The starting design is a nanobody that sits with all three CDRs against a Thermomonosporaceae protein annotated as polyketide cyclase / dehydrase and lipid transport. All structures and binding outcomes here are computed predictions, not measurements.

Target sequence: MRYEITADIDAPAERVWEVLVDVERWPEWTASMDEVRRLEDRPFGTGATVRIKQPKLPTAVWEVTDFVPGSSFTWVSKSSGITSTAVHELTSAPGGPVTVRLVFDQSGPLAPLLGVFAGRLVRRYLTLEAEGLKRRSESS

Starting design: EVQLVESGGGVVQPGGSLRLSCVASRITPILLMMAWYRQTPGNQRDWLATIWFLGQTEYADSVKGRFTVSRDNAKNTVYLQMNSLRPEDTALYYCRDDFFEYWGQGTLVTVSS

Folding the sequences together gives this model.
Amino acid sequence: MRYEITADIDAPAERVWEVLVDVERWPEWTASMDEVRRLEDRPFGTGATVRIKQPKLPTAVWEVTDFVPGSSFTWVSKSSGITSTAVHELTSAPGGPVTVRLVFDQSGPLAPLLGVFAGRLVRRYLTLEAEGLKRRSESS
Amino acid sequence: EVQLVESGGGVVQPGGSLRLSCVASRITPILLMMAWYRQTPGNQRDWLATIWFLGQTEYADSVKGRFTVSRDNAKNTVYLQMNSLRPEDTALYYCRDDFFEYWGQGTLVTVSS
């Protein structure tokens, strides 16, 4: 099951990126996150692990599997036959807004079943994340 | 219409055990996120434990090690095993579908000598 949302953000790309990768502060700007805690004392990037609690979802550990500074990162969580992958991409054009693209993918034997019951929740959380990033990035 | 029915409450002496059951109606065959709460008179309902469809569990510190939540998906039932009961565990115990936000009617547990 795959979900995607995009949003245009009127802020410098460097500002949007700084907000995005400061992951422990996500609960300050999105209601989709109750707690986000880095599990290591290292720079955020490939191999970093993060414990995340979201409303109505079990606490999960996510590992950054792909990290392109200023551009994108992907993190993955695996639990009980479900692999969840979240992609966060920023693109911009000269003189244009920054576009964020959020992709959430779940695969594995039980993913279709959970998608039937939890898919609306996932779409809502992606919307909250995109809108929150926009508001936080556009504020001074 | 979803209906949650708790059972298994009763009177027990300190140090004793009880097993509570929560059976969901046939309208909601999948229990994605089920939880147990308790309430004493004049107080808010306190969260105790959560169990997820795939078996992950979380517990409040006040009951960790003494209470165990479990599930039987074939019976659409969630259980709360309560061991080493103390007088302060006396309360109305509720199950709740925390995903869809439905409450049961509660079952009374009294711990007294």
């Amino acid at each position: 099951m795959r979900y995607e949302i995009t949003a245009d953000i009127d802020a410098p790309a460097e500002r949007v990126w700084e907000v995005l990768v400061d992951v422990e502060r996500w609960p300050e700007w999105t209601a989709s996150m109750d707690e986000v805690r880095r599990l290591e004392d290292r720079p955020f990037g490939t191999g970093a692990t993060v414990r995340i609690k979201q409303p109505k979802l079990p606490t999960a550990v996510w590992e950054v599997t792909d990290f392109v500074p200023g551009s994108s990162f992907t993190w993955v969580s695996k639990s009980s036959g479900i692999t969840s992958t979240a992609v966060h991409e920023l693109t911009s054009a000269p003189g244009g807004p920054v576009t964020v693209r959020l992709v959430f993918d779940q695969s594995g034997p039980l993913a279709p079943l959970l998608g039937v019951f939890a898919g609306r929740l996932v779409r809502r959380y992606l919307t909250l994340e995109a809108e929150g990033l926009k508001r936080r990035s556009e504020s001074s | 219409e979803v209906q949650l029915v708790e059972s298994g409450g009763g009177v027990v002496q300190p140090g004793g055990s009880l097993r509570l059951s929560c059976v969901a109606s046939r309208i909601t065959p999948i229990l994605l996120m089920m939880a147990w709460y308790r309430q004493t008179p004049g107080n808010q309902r306190d969260w105790l434990a959560t169990i997820w469809f795939l078996g992950q569990t979380e517990y409040a510190d006040s009951v960790k090690g003494r209470f165990t939540v479990s599930r039987d998906n074939a019976k659409n039932t969630v259980y709360l095993q309560m061991n080493s009961l103390r007088p302060e565990d006396t309360a109305l115990y509720y199950c709740r579908d925390d995903f869809f936000e439905y409450w049961g009617q509660g079952t009374l547990v009294t711990v007294s000598s």

In CDR1, the binder's I30 lies against target helix residues L113 and F117, its L32 against target F117, and its M33 against target loop residue K56. In CDR2, W52 covers target L57 and P58, F53 meets target L113, and L54 meets target S80 and L110. Binder Q56 rests on target P58 and hydrogen-bonds to S79, while binder E58 hydrogen-bonds to target T59.

In CDR3, F99 touches target A118 and L121 and makes a backbone hydrogen bond to target K56, which also forms a salt bridge with binder E101. Each mutant is built on and compared with the template, the best design so far. Substitution positions always refer to the binder.

## Mutant 1: position 99

With F to Q at position 99, predicted binding is severely impaired. No reliable pose emerges, so the new contacts are unknown. A polar amide is probably a poor replacement for the ring against nonpolar target A118 and L121.

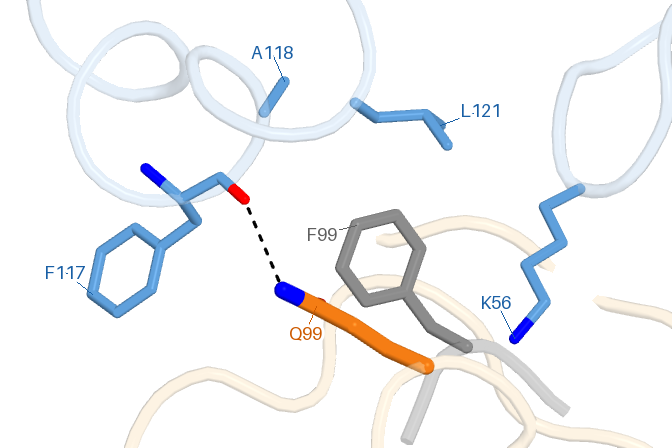
F to Q at position 99 near target K56, F117, A118 and L121, with the old side chain gray, the new one orange and target residues blue. Only one of the repeated predictions is pictured each time, with dashes for its possible hydrogen bonds; the discussion ignores those that don't recur across predictions.

## Mutant 2: positions 32, 54 and 99

Grafting L to E at position 32, L to P at position 54 and F to I at position 99 onto the template greatly loosens its predicted grip. The old residues touch target F117, L110 and L121, respectively, and the mutant cannot be placed with confidence. A charge beside a ring, a constrained backbone and a lost aromatic face could each contribute.

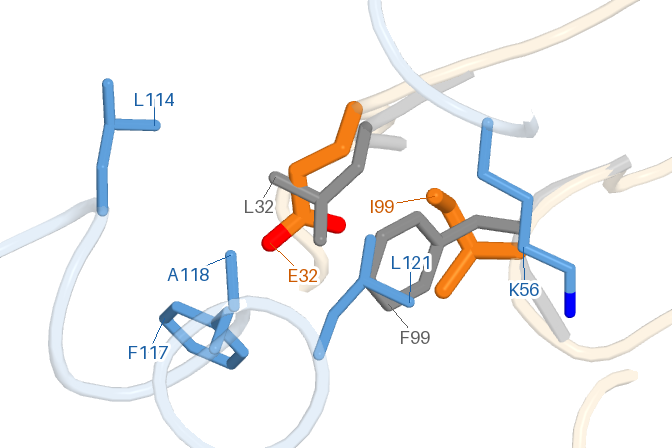
F to I at position 99 and L to E at position 32, laid onto the template's pose near target F117, A118 and L121.

## Mutant 3: position 99

F to E at position 99 appears highly detrimental to modelled binding. The pose is again uncertain. Burying a carboxylate against target A118 and L121 would be costly, and nearby target K56 apparently does not compensate.

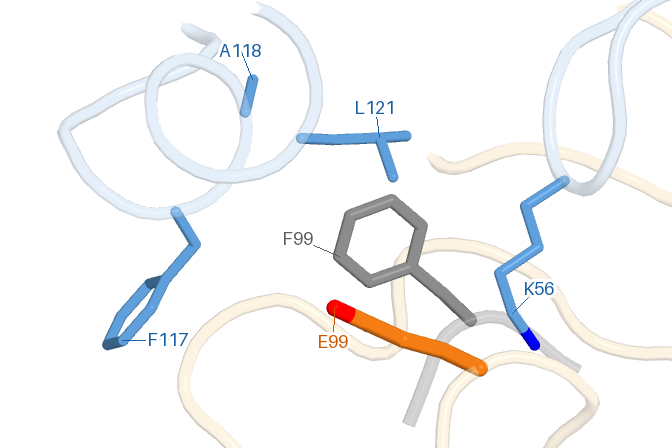
F to E at position 99, with target K56, F117, A118 and L121.

## Mutant 4: positions 53 and 98

Under F to V at position 53 and D to S at position 98, interaction is predicted to be strongly disfavoured. In the template, F53 leans on target L113 and D98 only grazes target K56; the mutant has no dependable pose. Valine may be too short to reach the helix, but the two effects are not separated.

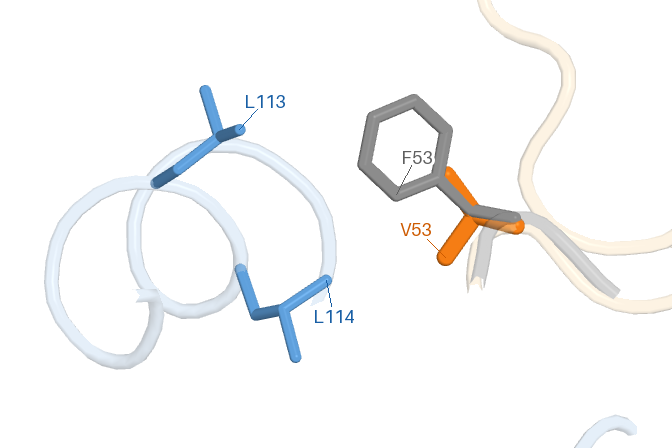
F to V at position 53, laid onto the template's pose near target L113 and L114.

## Mutant 5: position 99

With F to W at position 99, predicted binding is greatly improved. Tryptophan keeps the backbone hydrogen bond to target K56 and the contacts with A118 and L121, and now also lies against K56. The larger indole seems to span the space between the target's helix and loop. This mutant becomes the template.

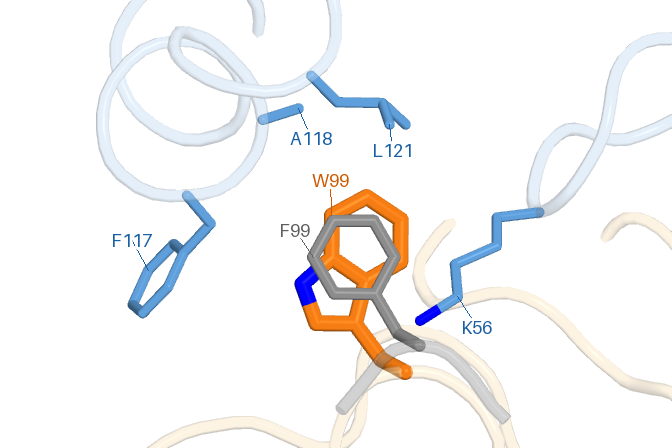
F to W at position 99, with target K56, F117, A118 and L121.

## Mutant 6: positions 29, 56 and 100

Adding P to G at position 29, Q to N at position 56 and F to D at position 100 improves the template's computed grip. Binder Q56 hydrogen-bonds only to target S80 in this template, whereas N56 reaches both S79 and S80 and stays on P58. Binder G29 brushes target F117, where proline has no stable contact, and neither residue at position 100 engages the target steadily.

The shorter amide plausibly fits the serine pair better, although no single substitution can take the credit. All three carry forward.

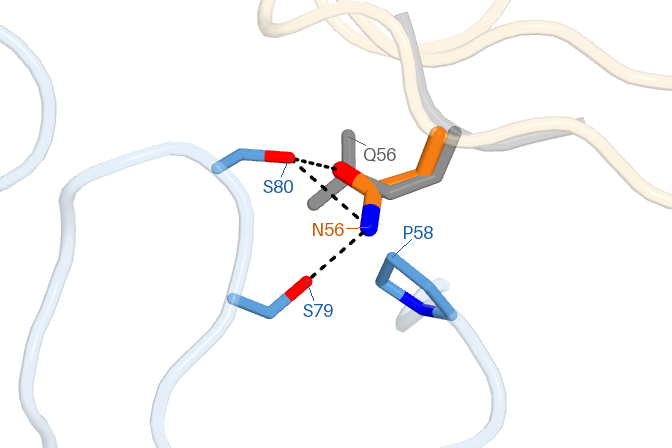
Q to N at position 56, with target P58, S79 and S80.

## Mutant 7: position 56

N to L at position 56 appears very harmful to predicted binding. Leucine still touches target P58, but its side chain cannot hydrogen-bond to S79 or S80. Elsewhere, binder E58 gains packing against target P58 and T59, while binder I30 loses target L113 and binder L54 loses target I82. This suggests that the polar contacts at position 56 help seat the wider interface.

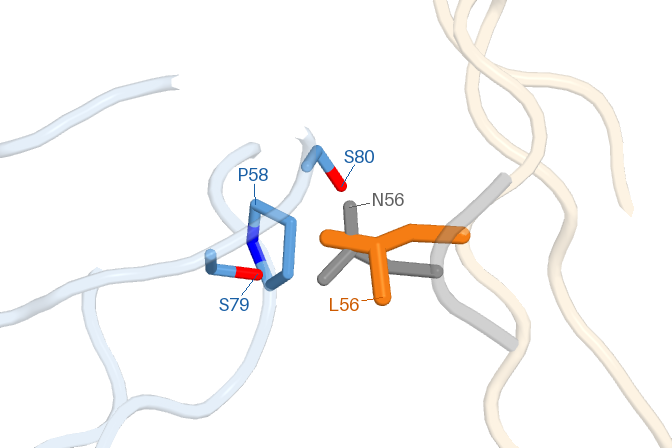
N to L at position 56, with target P58, S79 and S80.

## Mutant 8: positions 29, 56 and 99

Under G to P at position 29, N to Q at position 56 and W to F at position 99, interaction is expected to be heavily disfavoured. Proline makes fuller contact with target F117, but glutamine loses the bond to target S79 and phenylalanine loses target A118. These losses probably outweigh the gain, though their shares are unknown.

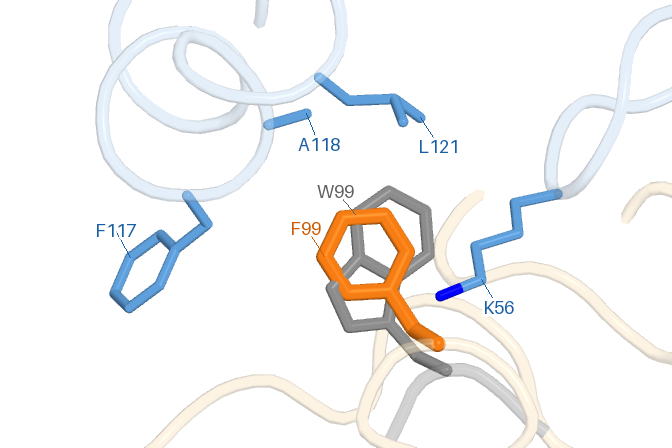
W to F at position 99, with target K56, F117, A118 and L121.

## Mutant 9: positions 33, 52 and 56

With M to G at position 33, W to F at position 52 and N to Q at position 56, modelled binding is badly impaired. No trustworthy pose results. In the template, M33 touches target K56, while W52 covers target K56 to P58 and hydrogen-bonds to the K56 backbone. Glycine has no side chain and phenylalanine lacks the indole NH, so the hold on this loop may weaken. Glutamine may also disturb the bonds to the target serines.

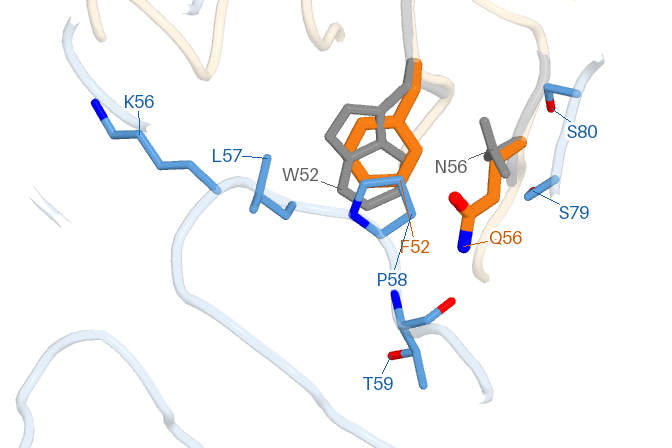
N to Q at position 56 and W to F at position 52, laid onto the template's pose near target K56, L57, P58, S79 and S80.

## Mutant 10: position 32

Grafting L to F at position 32 onto the template loosens its predicted grip. The side chain trades target F117 for L114, while binder F53 loses target L113 and binder L54 loses target I82. The rigid ring may be bulky enough to nudge CDR2 out of place.

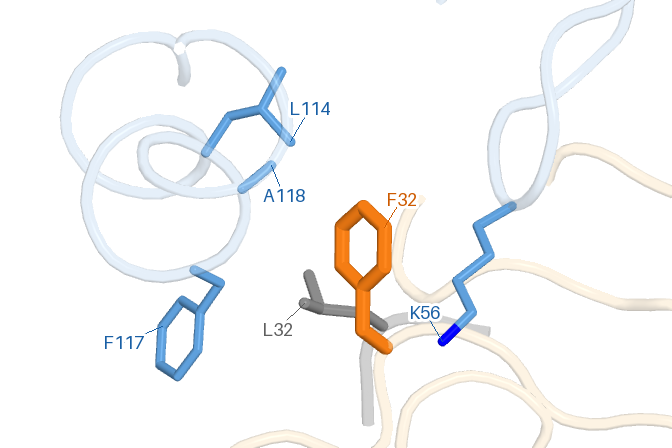
L to F at position 32, with target K56, L114, F117 and A118.

## Mutant 11: positions 32, 54 and 101

Together, L to Y at position 32, L to S at position 54 and E to R at position 101 appear highly detrimental to computed binding. The pose is unresolved, leaving several possible causes. Tyrosine adds bulk by target F117, serine gives up the hydrocarbon that meets target I82, L110 and L114, and arginine replaces the salt-bridge partner of target K56 with a like charge.

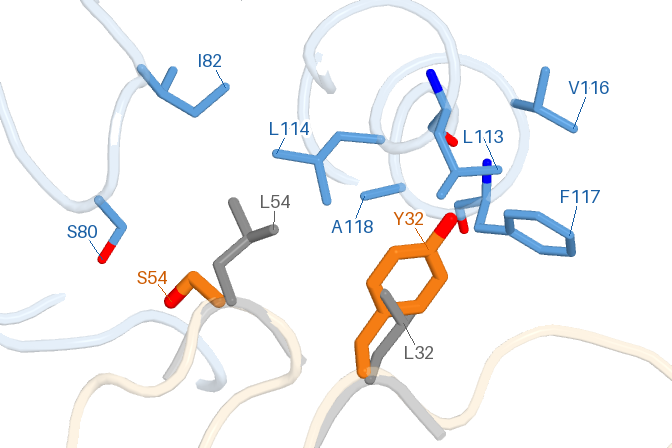
L to Y at position 32 and L to S at position 54, laid onto the template's pose near target S80, I82, L114 and F117.

## Mutant 12: positions 32 and 98

Under L to M at position 32 and D to S at position 98, interaction is predicted to be favoured. Methionine rests on target F117 as leucine does, and position 98 still only skims target K56, so the contacts do not explain the gain. Both substitutions enter the template. Since serine is tolerated here, the valine is the likelier problem in mutant 4, though the templates differ.

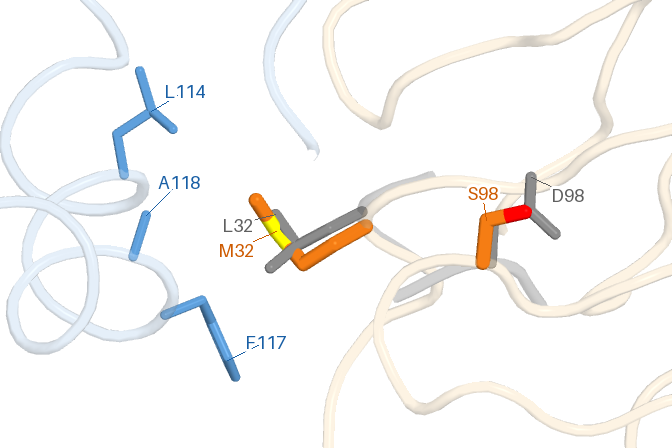
L to M at position 32 and D to S at position 98, with target L114, F117 and A118.

## Mutant 13: positions 54, 56 and 99

With L to H at position 54, N to G at position 56 and W to Y at position 99, predicted binding is sharply impaired. There is no reliable pose to inspect. Likely costs include a polar ring among target I82, L110 and L114, no amide for target S79 and S80, and a smaller ring between target K56 and L121.

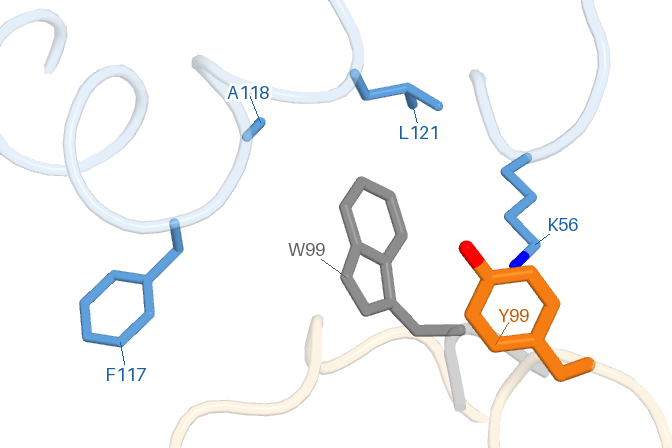
W to Y at position 99, laid onto the template's pose near target K56, F117, A118 and L121.

## Mutant 14: positions 56 and 101

Putting N to Q at position 56 and E to P at position 101 into the template greatly loosens its modelled grip. The binder's placement becomes uncertain. Proline cannot keep the salt bridge to target K56 and may distort CDR3, while the longer amide may fit target S79 and S80 less well.

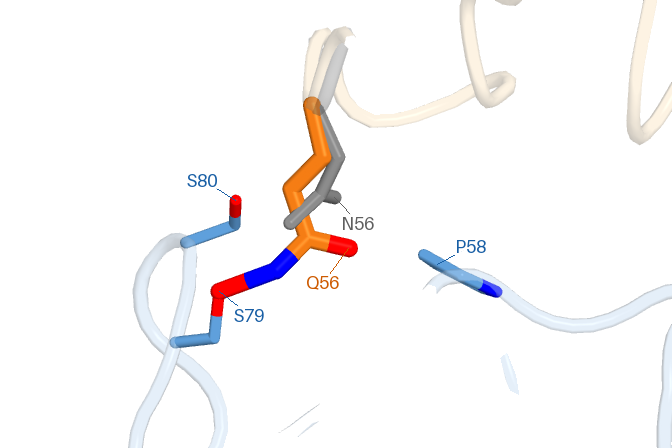
N to Q at position 56, with target P58, S79 and S80.

## Mutant 15: positions 53 and 54

F to L at position 53 with L to D at position 54 appears very damaging to predicted binding. The old pair covers target I82, L110, L113 and L114, and the mutant finds no convincing pose. A charge in this greasy patch is a plausible cause, and losing the ring may add to it.

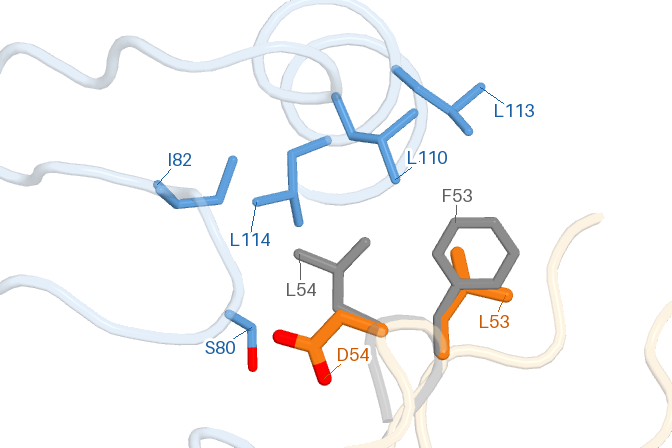
L to D at position 54 and F to L at position 53, laid onto the template's pose near target I82, L110, L113 and L114.

## The final design

The best design is mutant 12, which has a confidently modelled interface and is predicted to bind far better than the start. It carries G29, M32, N56, S98, W99 and D100.

Final sequence: EVQLVESGGGVVQPGGSLRLSCVASRITGILMMMAWYRQTPGNQRDWLATIWFLGNTEYADSVKGRFTVSRDNAKNTVYLQMNSLRPEDTALYYCRDSWDEYWGQGTLVTVSS

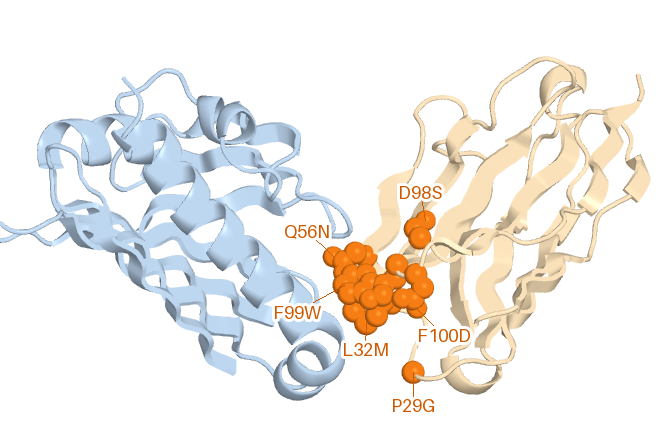
The whole final complex, with the target pale blue, the binder pale orange and side chains that differ from the start as orange spheres.

## What the target wants

The predictions favour hydrophobic side chains along the target helix and its neighbours: binder I30 and M32 on target F117, binder F53 on target L113, and binder L54 among target I82, L110 and L114. Tryptophan at position 99, spanning target K56, A118 and L121, is the only gain isolated to one substitution.

Beside this patch, they favour a short amide at position 56 for target S79 and S80. The best design also keeps binder E58 on target T59 and surrounds target K56 with binder M33, W52 and acidic E101, although none of these is tested alone.

The predictions argue against glutamine or glutamate at position 99, leucine at 56 and an aromatic ring at 32. On the weaker evidence of combined substitutions, they also disfavour polar residues or proline at 54, smaller side chains at 33, 52 and 53, and loss of the acid at 101.